Substitutions in a minibinder against a lactoylglutathione lyase-related protein

A lone arginine stood among the aromatic side chains of the site examined here, on a lactoylglutathione lyase-related protein from Alphaproteobacteria. The sequence used may represent one domain of that protein. All structures and binding outcomes below were predicted by computation, and none came from an assay.

Target sequence: MKAPTPINYVELSSSDRAASQRFFEHAFGWQFTDYGPAYCGFDNAGIDGGIAQATDGAVAASALVVLFAEDLDAARRAIEDAGGEITVAPFDFPGGRRFHFREPGGTDLAVWAQPAPG

Starting binder, 66 residues: SLSPLQQRALEELEEKVEERKDEIDPDAKPMLILLPESRDGKKVTVIYKYKDKNGNPAAIIVTVEQ

Co-folded model of the target and the binder:
Amino acid sequence: MKAPTPINYVELSSSDRAASQRFFEHAFGWQFTDYGPAYCGFDNAGIDGGIAQATDGAVAASALVVLFAEDLDAARRAIEDAGGEITVAPFDFPGGRRFHFREPGGTDLAVWAQPAPG
Amino acid sequence: SLSPLQQRALEELEEKVEERKDEIDPDAKPMLILLPESRDGKKVTVIYKYKDKNGNPAAIIVTVEQ
Repeated sequence: MKAPTPINYVELSSSDRAASQRFFEHAFGWQFTDYGPAYCGFDNAGIDGGIAQATDGAVAASALVVLFAEDLDAARRAIEDAGGEITVAPFDFPGGRRFHFREPGGTDLAVWAQPAPG
Repeated sequence: SLSPLQQRALEELEEKVEERKDEIDPDAKPMLILLPESRDGKKVTVIYKYKDKNGNPAAIIVTVEQ
């Protein structure tokens, strides 16, 4: 039996990253590593993640759940078989491949995997 | 699909990751943050959060503009 495909991290996007950081610190005790004006990361909130400064745009605030799959092709097939739709085709990045999808209820998510073992 | 600016940001990221290869823990999973383009399509940011070989968190931030 395969282990479930876990949530790996959350990408938060904010129109005012510094204000969001202060909010989560004050209200919930999150602890951040500050990587400059564009991004701060957290790892003590129950799951890893960070808050990015949204680029210029009308709709800035978001939360994206990112899953980790052992086998990206199998994850894609399972998503499509369950009624999901691929919204960003698989692309490479350093250390893996990633795609985005929408589940039948309308939520957008991402999933990534490391390269398949040889 | 990725926009052309997003693709260029990922290419620049790959180059910067290679420059820091000796600092990056190859056994730790990195985190990619891929922001949407700015509304005018002129600016994209990608962020790559990784662990260094001492176990400390670090990040590479790439912004491309046209």

In the starting model, the binder's first strand lay against target Y9, E11 and R98, its helix met target F91 and P94, and its other strands covered target Y35 and Y39. Each mutant was made from, and compared with, the best design up to that point, called the baseline. Substitutions always refer to the binder.

The first mutant, P36R, replaced a loop proline that grazed target T55. Predicted binding was greatly diminished, and the baseline stood. No reliable complex emerged, leaving no contacts to interpret, although the proline's rigidity may have mattered to the loop.

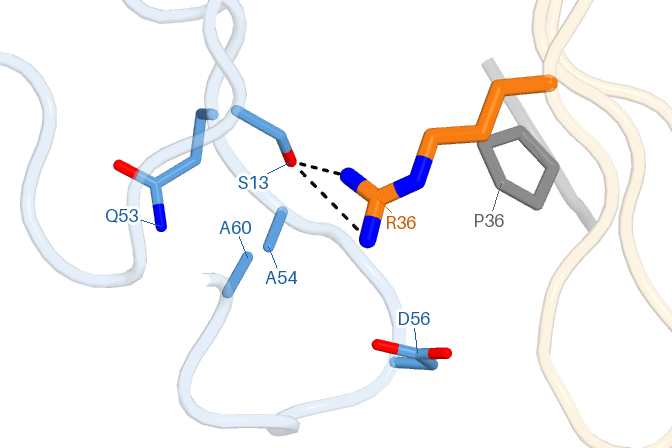
P36R is shown near target S13, Q53, A54, D56 and A60, with the old side chain gray, the new one orange and target residues blue. These views use one predicted model apiece and draw its polar contacts as dashes; the text follows the consensus of the predictions, so the two can differ.

L2I altered a leucine near the binder's amino terminus that rested on target F91. Predicted affinity after the substitution improved, and I2 entered the baseline. Isoleucine met the same ring, so the contacts did not explain the gain; its branching may simply have fitted better.

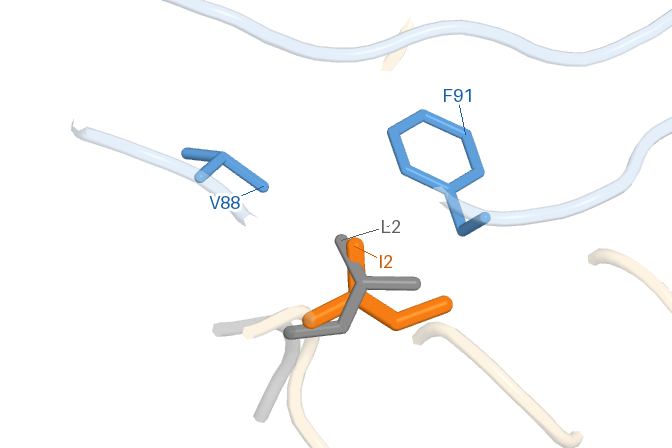
L2I is shown with target V88 and F91.

M31G removed a first-strand side chain that lay against target Y9 and D48. The modelled complex weakened, and methionine was kept. Glycine only brushed Y9, and binder Y48 lost its hydrogen bond to the target P94 backbone. A new salt bridge from binder K51 to target D43 apparently could not offset the missing bulk and a more flexible strand.

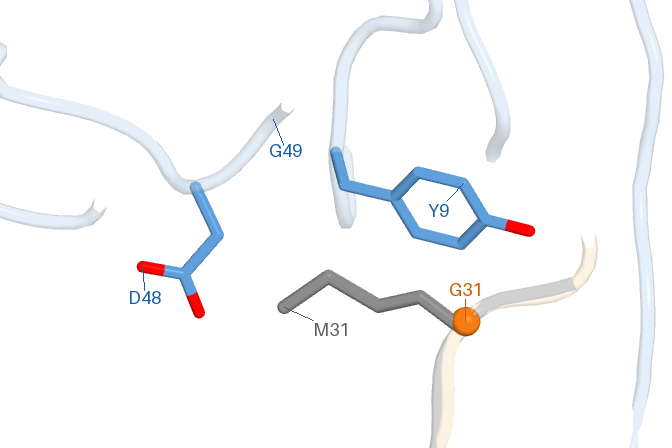
M31G is shown with target Y9, D48 and G49.

K49R exchanged a second-strand lysine that hydrogen-bonded to the backbone of target F42 and G49. Predicted binding was enhanced, and R49 was carried forward. Arginine kept those bonds, added one to target Y39, and lay against target Y35, Y39 and G41, while contacts elsewhere were both gained and lost. Its flat guanidinium group probably suited a site offering aromatic rings beside backbone carbonyls.

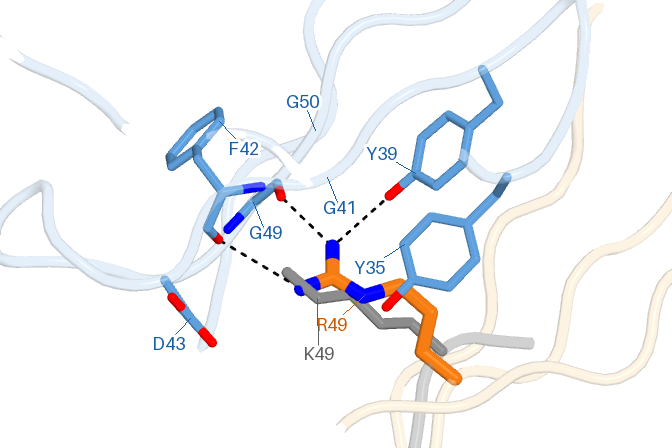
K49R is shown among target Y35, Y39, G41, F42 and G49.

P36Q returned to the loop proline, now in light contact with target S13 and the stretch from A52 to T55. Computed affinity was reduced, and the proline stayed. Glutamine grazed only T55, and nearby binder L35 and R39 lost contact with target Y39 and D56, respectively. As with arginine here, a less constrained loop was a plausible cause.

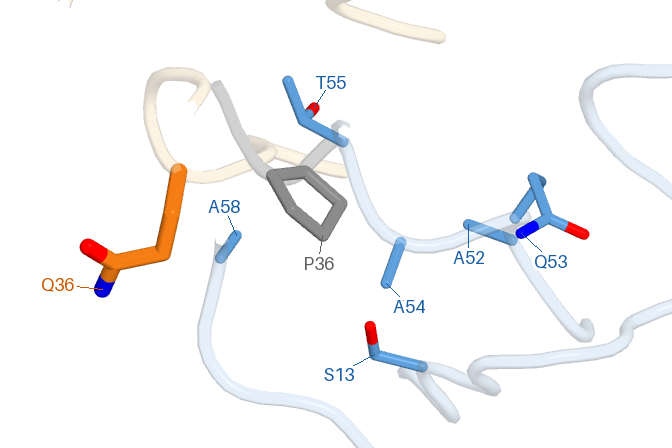
P36Q is shown with target S13, A52, Q53, A54 and T55.

The next mutant combined L32P with R49K. First-strand L32 had made backbone hydrogen bonds to target Y9 and R98 while touching target F91 and F93, and R49 had occupied the site beside target Y39. The predicted complex weakened sharply, and neither substitution was retained. No dependable binding mode was found. Proline lacks the amide hydrogen used in strand pairing, but the return to lysine may also have contributed.

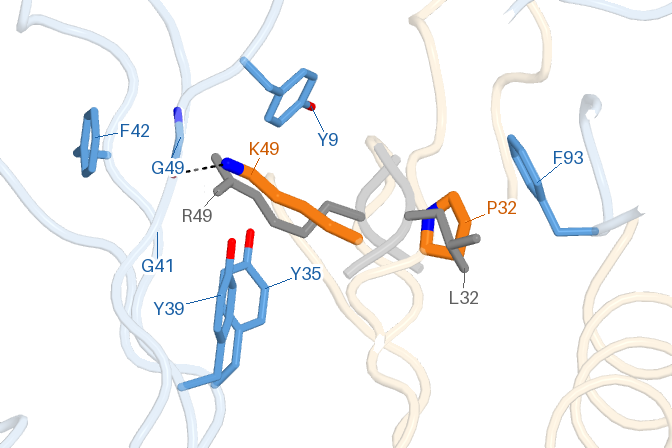
L32P and R49K are shown with target Y9, Y35, Y39, G49 and F93.

L35P and A58Y were introduced together, replacing a loop leucine against target Y39 and A52 and a third-strand alanine that skimmed target Y35. Modelled binding was enhanced, and both joined the baseline. P35 retained only A52, and Y58 still scarcely reached Y35. Binder L34 and P36, however, gained backbone hydrogen bonds to target E11 and T55, respectively, although binder R49 lost its bond to target F42 and the K51 salt bridge disappeared. A stiffer loop may have helped, but neither substitution was tested alone.

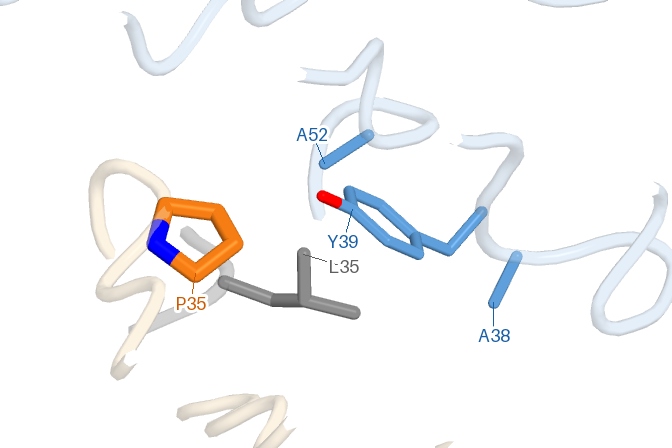
L35P is shown with target A38, Y39 and A52.

M31T shortened the methionine lying across target Y9 and D48. Predicted affinity fell, so the baseline was unchanged. Threonine touched Y9 but not D48, and gains elsewhere, including a salt bridge from binder R49 to target D48, did not compensate. Together with glycine, this suggested that the position needed methionine's reach.

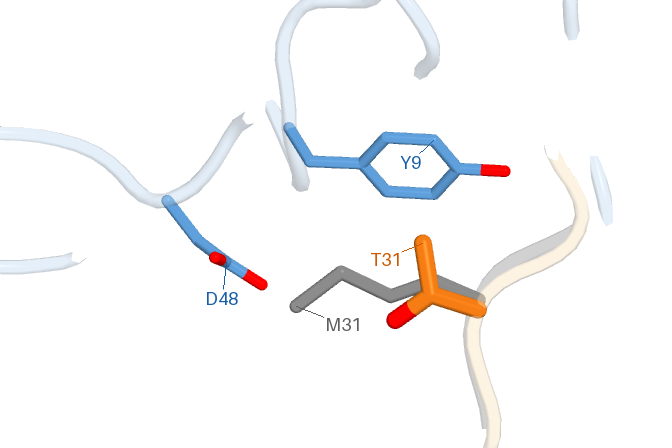
M31T is shown with target Y9 and D48.

K43E reversed the charge of a second-strand lysine resting on target T55. The modelled complex held about as before, and the substitution was not adopted. Glutamate made only slight contact with T55, and binder P36 lost its bond to that residue, suggesting that these peripheral interactions contributed little.

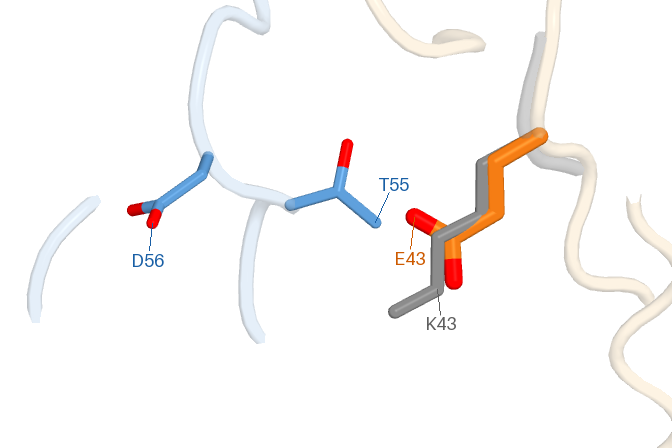
K43E is shown beside target T55 and D56.

L32Y enlarged the leucine that paired with target Y9 and R98 and sat against target F91 and F93. Predicted binding was severely diminished, and leucine remained. Tyrosine preserved these interactions and added side-chain contact with R98, but binder P30 parted from target W112 and binder Y48 from target F93. The larger ring probably crowded its neighbours out of place.

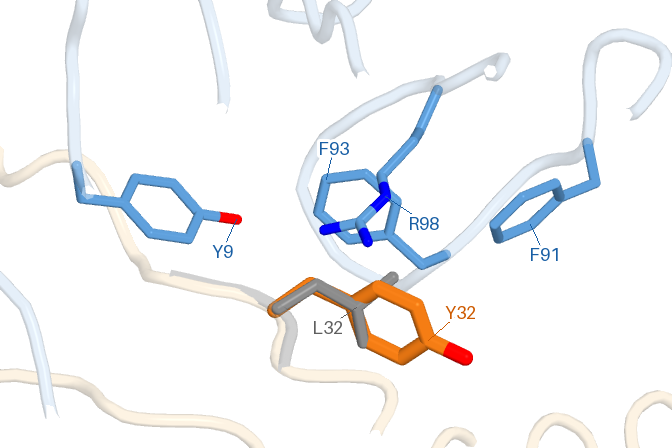
L32Y is shown among target Y9, F91, F93 and R98.

K29M and R49H replaced a loop lysine against target F68 and W112 and the arginine that touched target Y35 and bonded to target Y39 and G49. Computed affinity was reduced, and both were discarded. Methionine kept the lysine's partners, whereas histidine held Y39 but lost Y35 and G49. Histidine's shorter reach was the likelier cause, though the two effects were not separated.

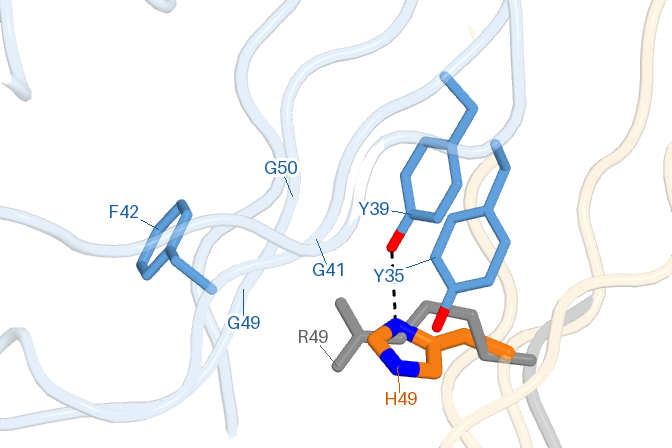
R49H is shown with target Y35, Y39, G41, F42 and G49.

I33N was paired with L34H. First-strand I33 had rested on target E11 and Y39, and loop residue L34 on target F91 and R98, with a backbone bond to E11. The predicted complex weakened greatly, and the baseline stood. Asparagine gained hydrogen bonds to E11 and Y39, while histidine kept the backbone bond but left F91 and R98. The new polar bonds presumably failed to repay the lost hydrophobic burial, though neither substitution could be blamed alone.

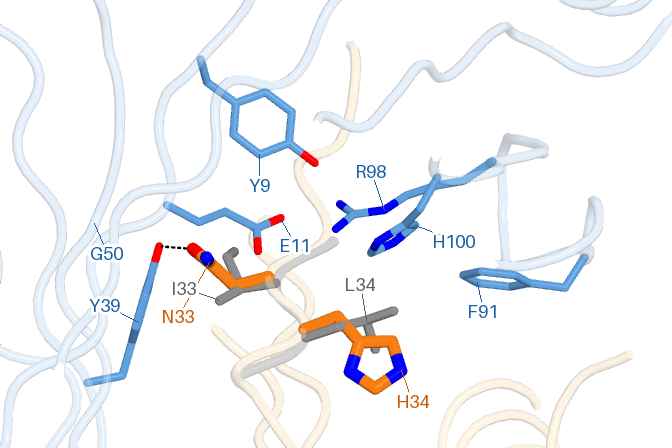
I33N and L34H are shown with target E11, Y39, F91 and R98.

L32N put a small polar side chain in place of the leucine against target F91 and F93. Modelled binding was strongly diminished, and the mutant was set aside. Asparagine kept the backbone pairing and bonded to the target P94 backbone, but lost F91. Binder Y48 lost both its hold on target F93 and its bond to P94, and binder D40 approached the like-charged target D56. The aromatic patch appeared to require a nonpolar partner of the proper size.

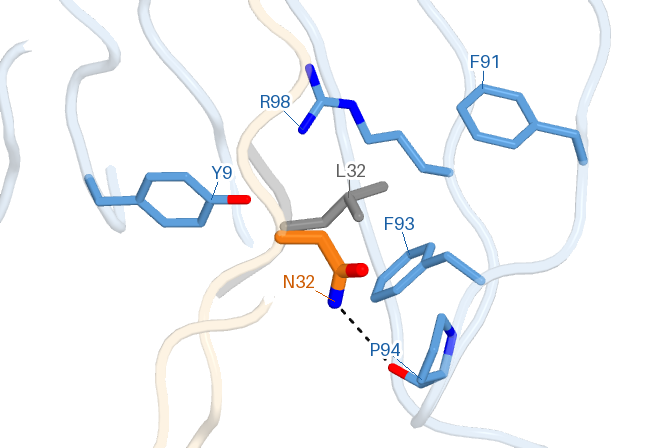
L32N is shown with target Y9, F91, F93, P94 and R98.

R49F replaced the arginine that lay on target Y35 and Y39 and bonded to Y39 and the target G49 backbone. Predicted affinity was much reduced, and arginine was kept. Phenylalanine touched only Y35 and could not donate those hydrogen bonds, so a flat side chain alone seemed insufficient.

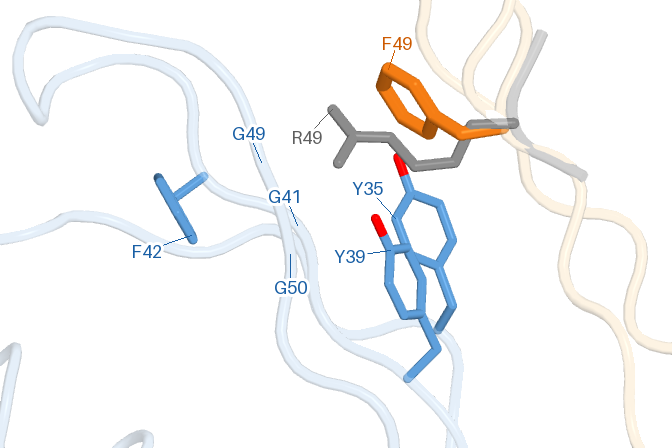
R49F is shown with target Y35, Y39, G41, F42 and G49.

K29W introduced a large ring where lysine met target F68 and W112. The modelled complex remained about as stable, and lysine stayed in the baseline. Tryptophan kept both partners and reached target N8, while binder M31 lost target D48, changes that may have cancelled out.

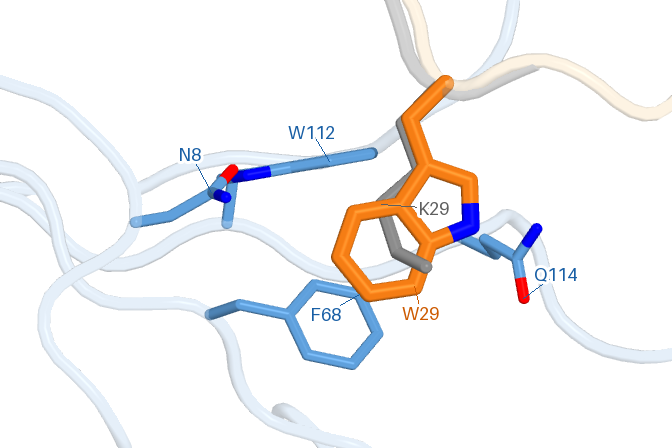
K29W is shown with target N8, F68, W112 and Q114.

L32R and R39N altered the leucine against target F91 and F93 and a loop arginine touching target A58. Predicted binding was greatly diminished, and neither was carried forward. The binder could not be placed with confidence. A long cation beside target R98 was a plausible cause, although R39N was never examined separately.

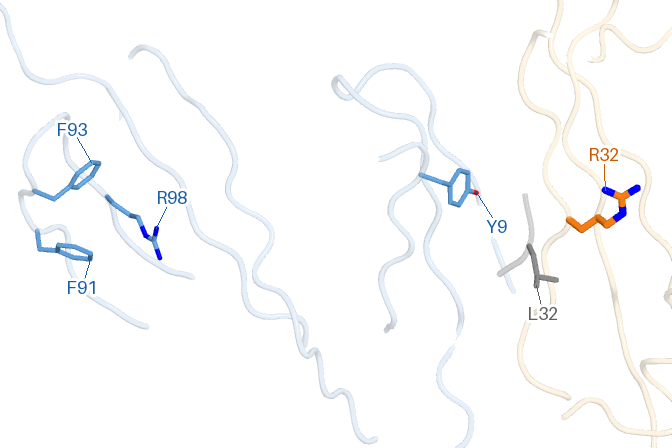
L32R is shown with target Y9, F91, F93 and R98.

L32E placed an acid at the same leucine, whose backbone paired with target Y9 and R98. Computed affinity dropped steeply, and the baseline was retained. Again no trustworthy complex was obtained. Any attraction to R98 was probably outweighed by the cost of burying a charge against phenylalanines.

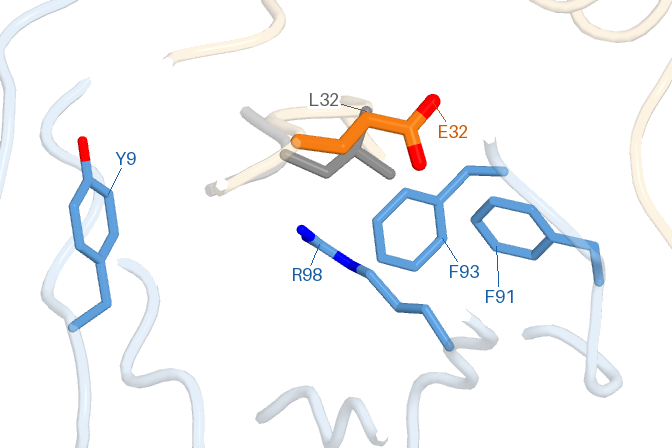
L32E is shown with target Y9, F91, F93 and R98.

L13V trimmed a helix leucine resting on target P94. The predicted complex held much as before, and the substitution was not taken up. Valine still met P94, suggesting that a smaller hydrophobic side chain sufficed.

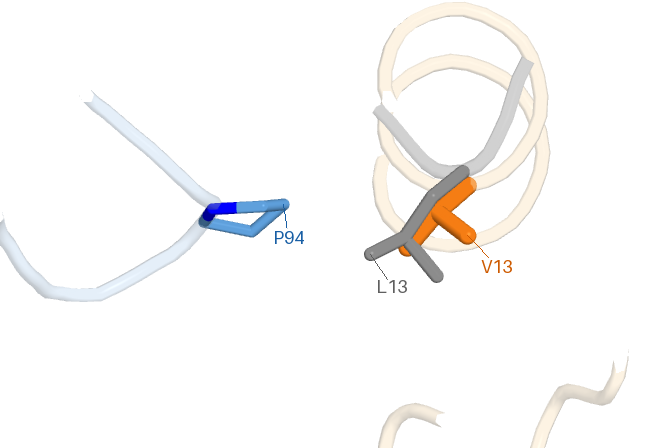
L13V is shown beside target P94.

The best design thus carried L2I, L35P, K49R and A58Y. It was predicted to bind far better than the starting design, with a confidently modelled interface.

Final binder: SISPLQQRALEELEEKVEERKDEIDPDAKPMLILPPESRDGKKVTVIYRYKDKNGNPYAIIVTVEQ

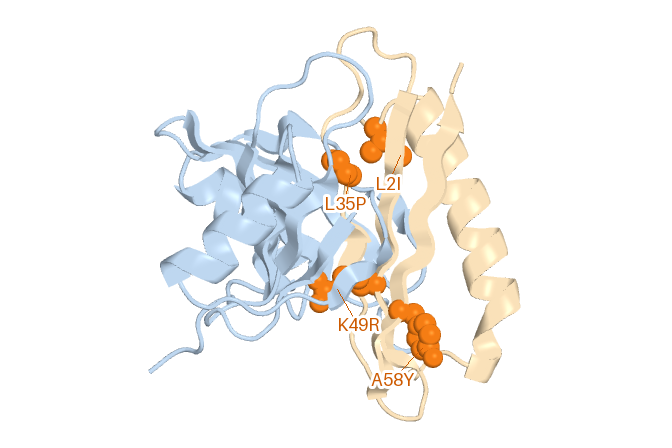
The final complex is shown with the target pale blue, the binder pale orange and side chains that differ from the start as orange spheres.

Overall, the predictions favored a binder strand paired through its backbone with target Y9, E11 and R98. Binder position 32 needed leucine against target F91 and F93, since aromatic, polar and charged replacements all fared poorly. Around it, the models preferred long methionine at 31, hydrophobic residues at 33 and 34 (tested only together), and isoleucine at 2 against target F91. At binder position 49 they favored arginine, which could both lie against target Y35 and Y39 and donate hydrogen bonds. Proline was preferred at 36, and proline at 35 was favored in combination with tyrosine at 58. Positions 13, 29 and 43 tolerated the single substitutions tried. The changes to avoid, on these predictions, were shortening 31, replacing 32 or 36, putting a ring at 49, and trading hydrophobic contact in and beside the first strand for extra polar bonds.